Mutating a nanobody against a DUF2190 family protein

The target, a DUF2190 family protein from Candidatus Hydrogenedentes: MAYGDVGGAVTELVVTCRTPASGAVNIAAGDAVKLTGAYTVDNATADEDAVFGQALADADANNVAIPVKVRGICVFSYAGTAPTVDGVKGIVASATDGKVKTPASGNGQGVNVKVDTGAAQVHGSVVRKAIAGWT

The starting binder, a nanobody (VHH): EVQLVESGGGLVQPGGSLRLSCAASGFTIRFAEMAWYRQAPGKGRELVAGILRRGDTEYADSVKGRFTISRDNAKNTLYLQMNSLRPEDTAVYYCAADSFDVDLGDFVTHWGQGTLVTVSS

Predicted structure:
């Protein structure tokens, strides 16, 4: 088993979600997404948005099904300063389409397990939402 | 099959203009981050201009104010307008697209074959 291999009986979870009922939808496979309602996801485009998971399909229409990886090791593109493998901080959404970043303060979601600065990518566990004071 | 095909290169005098095109097939550029790179002889490949899905752009300092990246999602084509060309702009120009491969669970960069731009008097 190589570093980063997914193995075992249940190592990742993909949940069928839907896109919002209204507004522009611009989700690409690989994007960090946020929850906006019951099983409803959209791009996490506001800086510091909590990341629910990673989209596994493109979507540009409202009220369509979209698979979202909500548990396991995900590879996200990051914006700005490279995140670190520090065992604690994880990631949050950046203001840039589907990309993630280090939280400005406190902890974000998940734990970073690898950073590839040449590719501007972070590998991290996904995730339940970090809660201030719970860490 | 993903393909990127550049065109529009050629020989131009200093101060002149060229417009490069990159026709994409096998994917929709609307869902990809796109960029132009260039490589001069004996040098490494460098970013010239990039464009995000929602239209935000980025430029190398050496080309700001002279080059404009744009795209036409309906034609599935990326453009680079190059004005006020200088001899140091001589290079092979490459179109690139970065997209997420669901089967690999990772991002893949697709490259075109390149188009030569020569700026000389």
């Amino acid at each position: 088993m190589a570093y980063g291999d997914v193995g075992g009986a249940v190592t990742e979870l993909v949940v069928t979600c839907r896109t919002p009922a209204s507004g522009a939808v611009n989700i690409a496979a690989g994007d960090a997404v946020k929850l906006t309602g019951a099983y409803t996801v959209d791009n996490a485009t506001a800086d510091e948005d909590a990341v629910f998971g990673q989209a596994l399909a493109d979507a540009d229409a409202n009220n369509v099904a979209i698979p979202v990886k909500v548990r396991g090791i995900c590879v996200f593109s990051y914006a700005g300063t490279a995140p670190t493998v520090d065992g604690v901080k994880g990631i949050v959404a950046s203001a840039t389409d589907g990309k993630v970043k280090t939280p400005a303060s406190g902890n974000g979601q998940g734990v970073n397990v690898k950073v590839d600065t040449g590719a501007a990518q972070v590998h991290g566990s996904v995730v339940r939402k970090a809660i201030a004071g719970w860490t | 099959e993903v393909q990127l095909v550049e065109s529009g290169g050629g020989l131009v005098q200093p101060g002149g203009s060229l417009r490069l095109s990159c026709a994409a097939s096998g994917f929709t550029i609307r869902f990809a981050e796109m960029a132009w790179y260039r490589q001069a002889p004996g040098k490494g490949r460098e970013l010239v201009a990039g464009i995000l899905r929602r239209g935000d752009t980025e430029y190398a300092d050496s080309v700001k104010g002279r080059f404009t990246i744009s795209r036409d999602n309906a034609k599935n084509t990326l453009y680079l307008q190059m004005n006020s060309l200088r001899p140091e702009d001589t290079a092979v120009y490459y179109c690139a697209a970065d997209s997420f491969d669901v089967d690999l669970g990772d991002f893949v960069t697709h490259w075109g074959q390149g188009t030569l731009v020569t700026v000389s008097s």

The site spans target strands, including G30, D31, Q54, V75 to S77 and Q121, and loops carrying A28, L56, D58, D60, D97 and K99. It offers small nonpolar surfaces among charged side chains, most of them acidic. Numbering runs sequentially along each chain and follows no antibody scheme.

The binder's CDR1 lies against the target loop around D60, its CDR2 reaches target D31 and D97, and its CDR3 covers the strands around target G30 and V75. Each mutant is built on the best sequence so far, the working design, and compared with it. All structures here are computed rather than measured, so read every effect on binding as a prediction.

1. R30->K and F31->V change neighbors in CDR1. R30 forms a salt bridge with target D60, and F31 rests against target A28, D58 and D60. Under these mutations, predicted binding is worse, and the starting sequence remains the working design. K30 keeps the salt bridge, but neither new residue packs against D60. Shrinking the aromatic ring to a valine is the likelier cost, though this pair does not separate the effects.

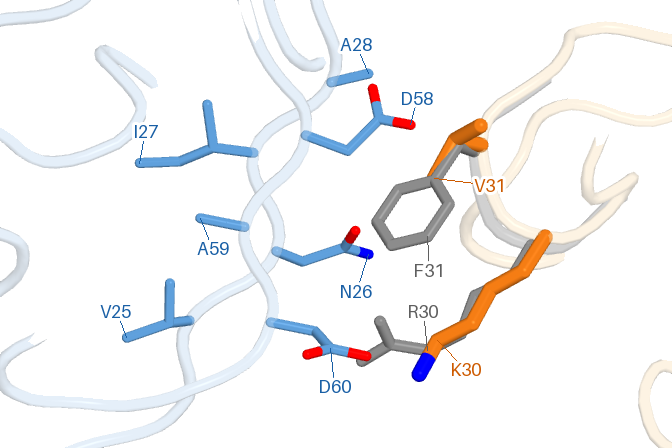
F31->V and R30->K, with old side chains in gray, new ones in orange, and target residues including A28, D58 and D60 in blue. These views use one predicted model apiece and draw its polar contacts as dashes; the discussion ignores those that don't recur across predictions.

2. D98->R reverses the charge of a CDR3 residue that has no lasting contact with the target. With it in place, the target is predicted to be engaged better, and the mutation is carried forward. R98 donates a hydrogen bond to the backbone of target A119. Its length probably lets it reach a partner that aspartate cannot, which seems to outweigh sitting near the positive charge of target K99.

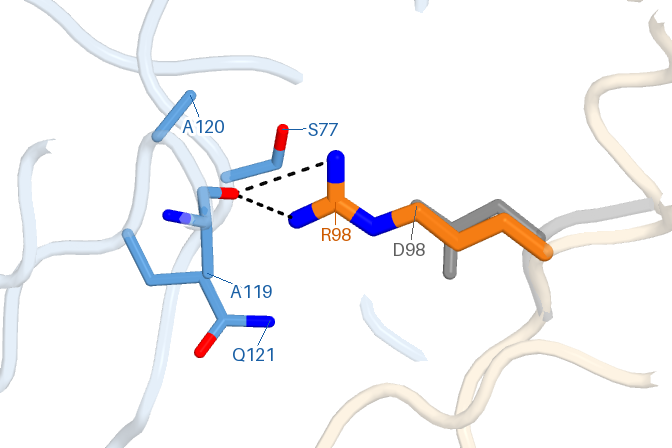
D98->R beside target S77, A119, A120 and Q121.

3. T28->R, D106->N and F107->Y come together. T28 in CDR1 has no regular partner. In CDR3, D106 grazes target V75 and Q121, while F107 lies across target G30, V75 to S77 and Q121. Predicted binding goes up, and all three join the working design. R28 forms a salt bridge with target D60, N106 rests on V75 and hydrogen bonds to Q121, and Y107 hydrogen bonds to the G30 backbone while staying against S77. Elsewhere, binder F31 picks up target A59, and binder R53 bonds to the backbone of target D97. Each mutation adds a plausible polar interaction, so none can take the credit alone.

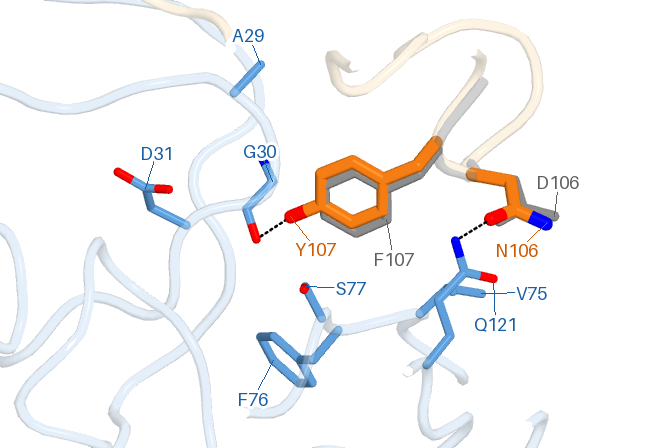
F107->Y and D106->N with target G30, V75, S77 and Q121.

4. D103->E lengthens an acidic CDR3 side chain that makes no consistent target contact. Binding holds about steady, per the model, and the working design keeps D103. The glutamate finds no partner either, which probably explains the indifference. A backbone hydrogen bond between binder R54 and target D97 disappears at no evident cost.

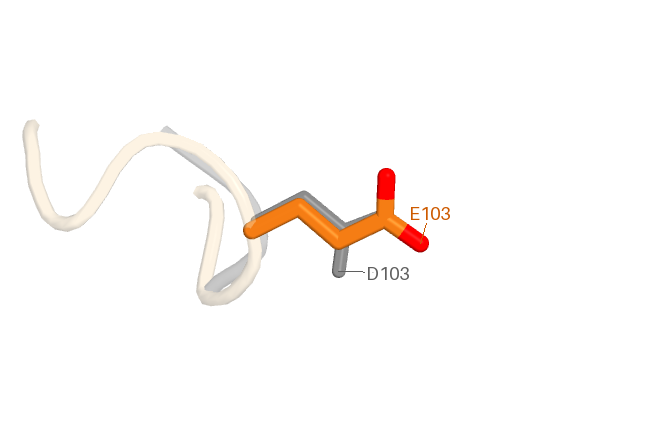
D103->E, with no target residue close enough to be drawn.

5. E33->W, R54->T and R98->Y alter all three CDRs. E33 forms a salt bridge with target K99, close to target D97. R54 pairs with D97 and bonds to the backbone of target N26, while R98 bonds to target S77 and A119. The modeled complex suggests that this set loosens binding, so it is dropped. W33 lies against S77 and K99, T54 touches D97, and Y98 hydrogen bonds to target Q121. These contacts apparently fail to repay the lost salt bridges and hydrogen bonds, although the blame cannot be divided here.

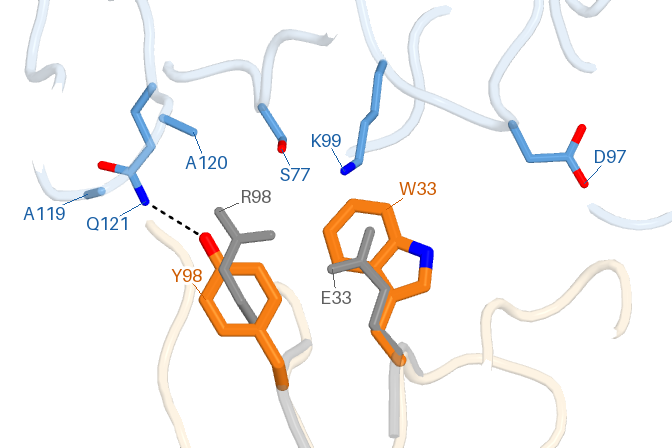
R98->Y and E33->W among target S77, D97, K99 and Q121.

6. R54->Y replaces only the CDR2 arginine that pairs with target D97 and bonds to the backbone of target N26. Under this mutation, predicted binding is essentially unaffected, and R54 stays. The tyrosine gives up the salt bridge but keeps the backbone bonds, lies against target N26, T45 and D97, and hydrogen bonds to target N43. Either these contacts compensate, or the salt bridge contributes little in the first place.

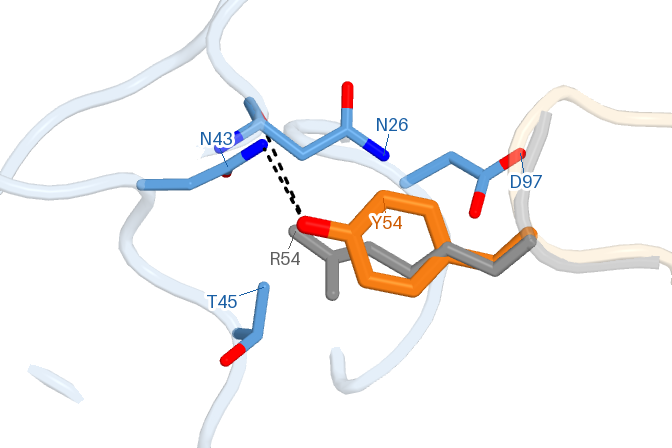
R54->Y with target N26, N43, T45 and D97.

7. R30->Y and E33->L remove the CDR1 charges that pair with target D60 and K99, respectively. With both in place, the target is engaged far worse in the model, and neither is kept. Y30 leans on target N26 and D60 without a salt bridge, while L33 makes no lasting contact. Binder R53 also loses a backbone hydrogen bond to target D97. Breaking both charge pairs is the likely cause, and it may be especially costly to leave K99 beside the binder without its acidic partner.

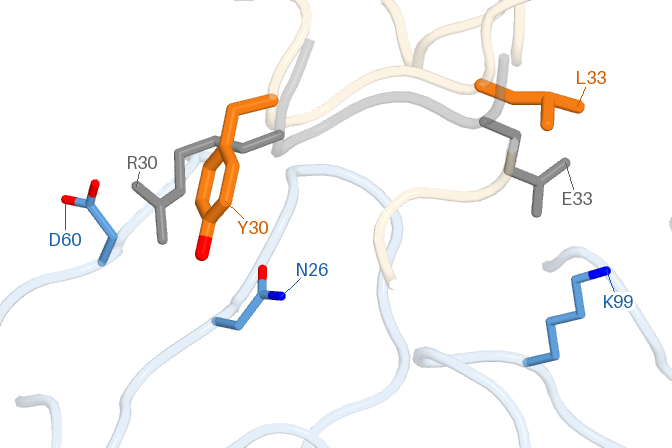
R30->Y and E33->L near target N26, D60 and K99.

8. R28->S, N106->Y and V108->I are combined. R28 pairs with target D60, N106 contacts target V75 and Q121, and V108 has no regular partner. Predicted binding stays roughly put, as does the working design. S28 and I108 make no lasting contact, and Y106 keeps V75 but loses the Q121 hydrogen bond. Binder R98 and Y107 gain contacts while binder F31 and R53 shed some. These shifts may cancel, or the interactions lost at 28 and 106 may simply be minor.

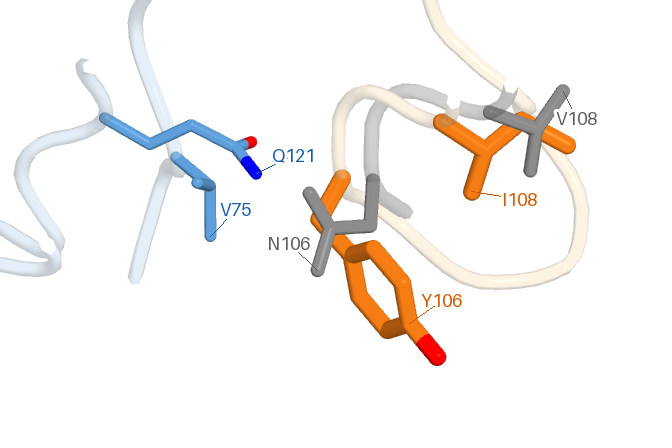
N106->Y and V108->I with target V75 and Q121.

9. S99->R and N106->R put arginines into CDR3. S99 has no consistent contact, and N106 sits on target V75 with a hydrogen bond to target Q121. Binding rises, per the model, and both mutations enter the working design. The direct contacts do not explain this, since R99 finds no partner and R106 keeps only V75. The benefit could be indirect: binder R98 gains a bond to the backbone of target A120, and binder Y107 settles against target G30 and F76, although binder R54 loses its backbone bond to target D97.

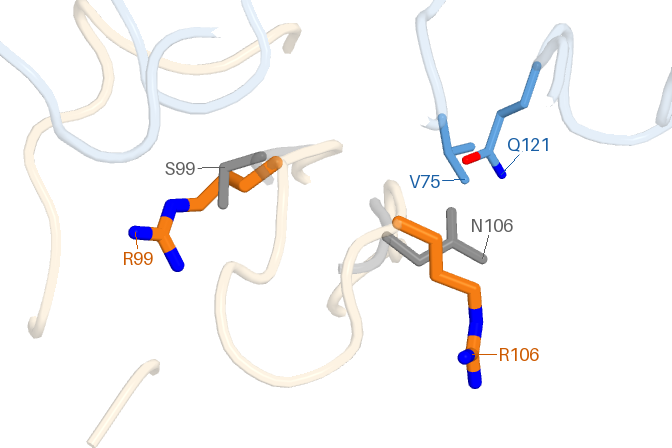
N106->R and S99->R with target V75 and Q121.

10. F31->N, E33->Q and R53->K span CDR1 and CDR2. F31 now covers target I27, A28 and D58 to D60, E33 pairs with target K99, and R53 lies on A28 while pairing with target D31. The modeled complex suggests that the trio loosens binding greatly, and it is discarded. N31 hydrogen bonds to D58 but covers less of the surface, and Q33 only brushes K99. K53 keeps the arginine's contacts and adds a salt bridge to target D97, so suspicion falls mainly on the missing ring and the neutralized glutamate.

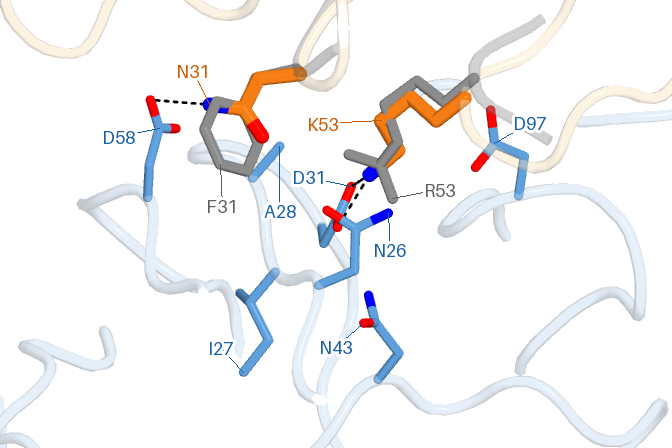
R53->K and F31->N among target A28, D31, D58 and D97.

11. R106->I puts a branched nonpolar residue where arginine rests on target V75. Under this mutation, computed binding is about the same, and R106 is retained. Isoleucine rests on V75 too. The position seems to have no need for a positive charge, which argues against that charge as the source of the gain in mutant 9.

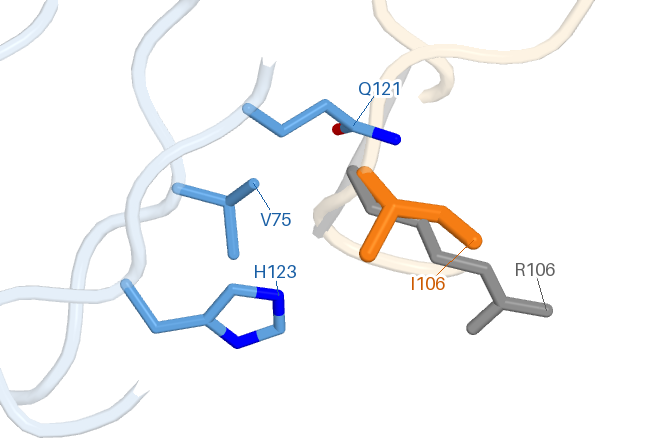
R106->I beside target V75, Q121 and H123.

12. F100->Y adds a hydroxyl to the CDR3 ring lying on target A29, G30 and Q54. With it in place, the target is predicted to be engaged about as well as by the working design, which keeps F100. Tyrosine preserves the packing and adds a hydrogen bond to Q54. Such a bond may gain little because both partners must give up bonds to water to form it.

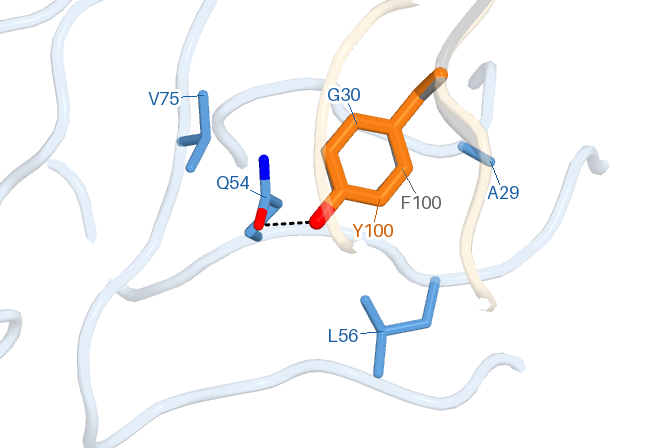
F100->Y against target A29, G30 and Q54.

13. R30->K is now paired with F100->Y. R30 forms a salt bridge with target D60, and F100 covers target A29, G30 and Q54. Expected binding stays about where it is, and neither mutation is adopted. K30 maintains the salt bridge, and Y100 again bonds to Q54. Lysine appears to be an adequate substitute at 30, which points to F31->V as the trouble in mutant 1, though the surrounding sequence has since changed.

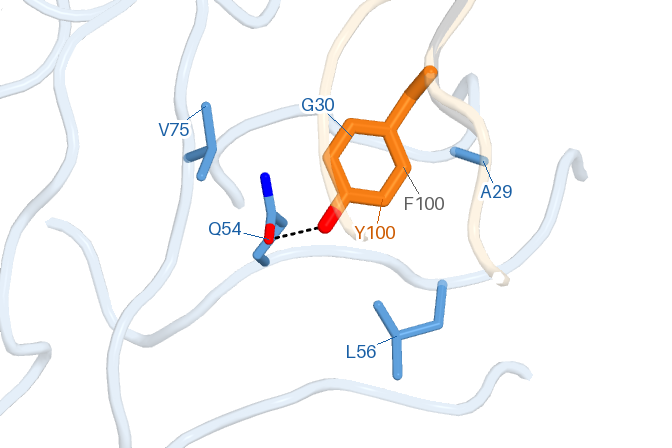
F100->Y with target A29, G30, Q54, L56 and V75.

14. R53->N, R98->G and Y107->L shorten three side chains. R53 contacts target A28 and D31, R98 bonds to target S77 and the backbone of A119 and A120, and Y107 spreads over target G30, F76, S77 and Q121. Binding drops sharply, per the model, and the working design is unchanged. This mutant cannot be placed reliably on the target, so there are no new contacts to interpret. Removing several anchors at once is a plausible cause.

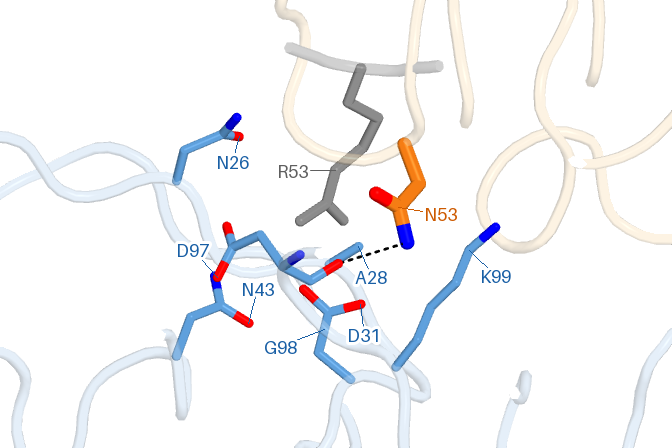
R53->N with target residues including A28, D31 and D97.

15. R30->S and Y107->H change the CDR1 partner of target D60 and the CDR3 ring that bonds to the backbone of target G30 and covers target F76, S77 and Q121. The modeled complex suggests that they loosen binding, so both are left behind. S30 merely skims target N26. H107 still touches G30 and bonds to S77 and Q121, but loses the G30 hydrogen bond and much of the packing. Binder V102 also comes away from target L56. The lost charge pair and the smaller ring could each contribute.

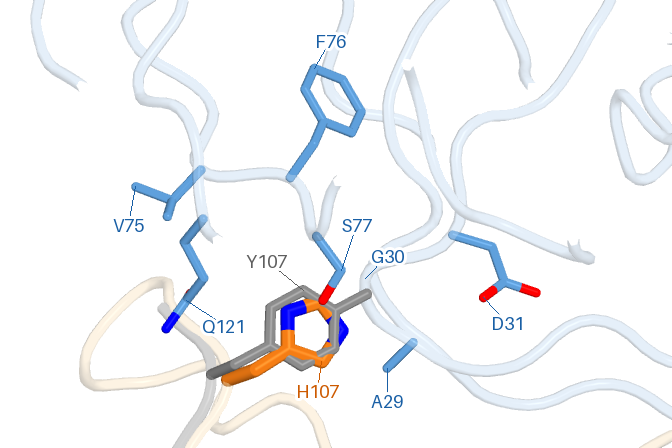
Y107->H over target G30, F76, S77 and Q121.

16. G105->E adds an acidic side chain where CDR3 just grazes target V75. Under this mutation, predicted binding is largely unaffected, and G105 stays. E105 forms a salt bridge with target K69 but also approaches target E12, so attraction and repulsion may offset each other.

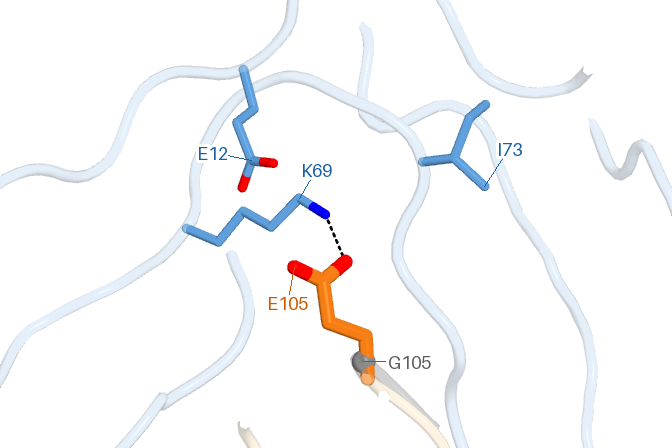
G105->E near target E12, K69 and I73.

17. R54->A cuts back the arginine that lies against target D97 and forms a salt bridge with it. With alanine in place, the modeled target is engaged about as well as before, and the working design keeps R54. A54 makes a backbone hydrogen bond to D97, and binder R53 now packs against that aspartate. Together with mutant 6, this suggests that the salt bridge from 54 is dispensable.

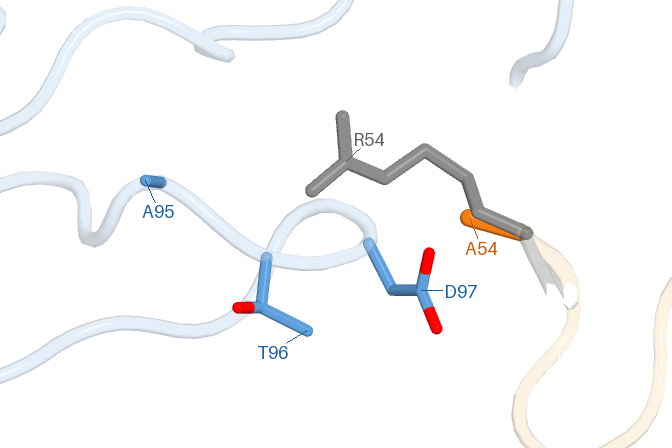
R54->A beside target A95, T96 and D97.

18. L52->F and R53->P alter adjacent CDR2 residues. L52 lightly touches target T96 and K99, while R53 rests on target A28 and pairs with target D31. Predicted binding goes down, and the pair is not kept. F52 packs against target D97 and K99, and P53 has only a backbone hydrogen bond to target N26. Losing the D31 salt bridge is a likely cost, though proline may also distort the loop and the effect of F52 is not isolated.

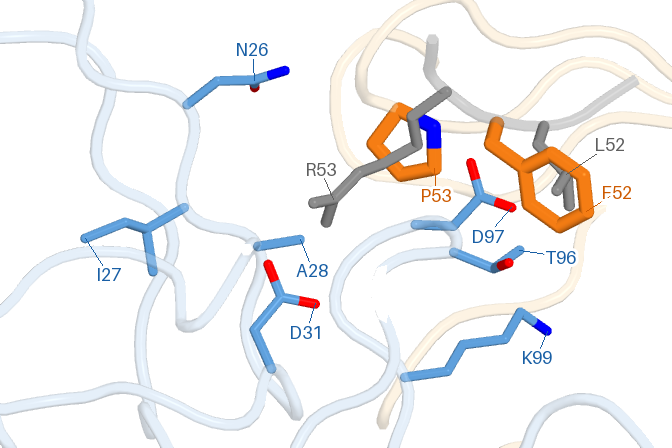
R53->P and L52->F among target N26, A28, D31, D97 and K99.

The best design of the series is mutant 9: EVQLVESGGGLVQPGGSLRLSCAASGFRIRFAEMAWYRQAPGKGRELVAGILRRGDTEYADSVKGRFTISRDNAKNTLYLQMNSLRPEDTAVYYCAARRFDVDLGRYVTHWGQGTLVTVSS

It differs from the start by T28->R, D98->R, S99->R, D106->R and F107->Y. It is predicted to bind far better than the starting nanobody, and its interface is modeled with confidence.

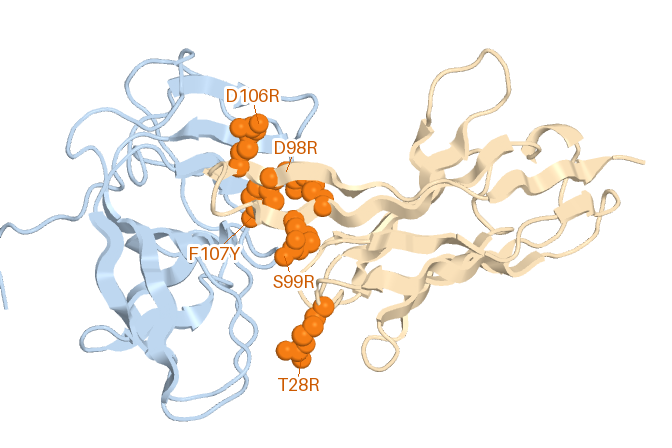
The whole final complex, with the target in pale blue, the binder in pale orange, and side chains that differ from the start as orange spheres.

The predictions favor a binder that meets this target's strands with long or aromatic CDR3 side chains. The clearest case is arginine at binder 98, which reaches target S77 and the backbone of A119 and A120, and is the only mutation shown to improve predicted binding alone. Tyrosine at binder 107 appears to suit the surface around target G30 and F76, while phenylalanine and tyrosine serve equally at binder 100.

In CDR1 and CDR2, the predictions favor matched charges around a phenylalanine at binder 31: arginine or lysine at 30 for target D60, glutamate at 33 for target K99, and arginine at 53 for target D31. These preferences come from combined mutations, so each is less certain individually. Binder 54 and 106 tolerate quite different side chains, and the changes tried at 103, 105 and 108 make little predicted difference.

The changes to avoid, by these predictions, are shrinking the rings at binder 31 and 107, stripping the charges at 30, 33 and 53, and giving up the arginine at 98, especially several at once. An extra hydrogen bond or salt bridge elsewhere does not necessarily improve predicted binding.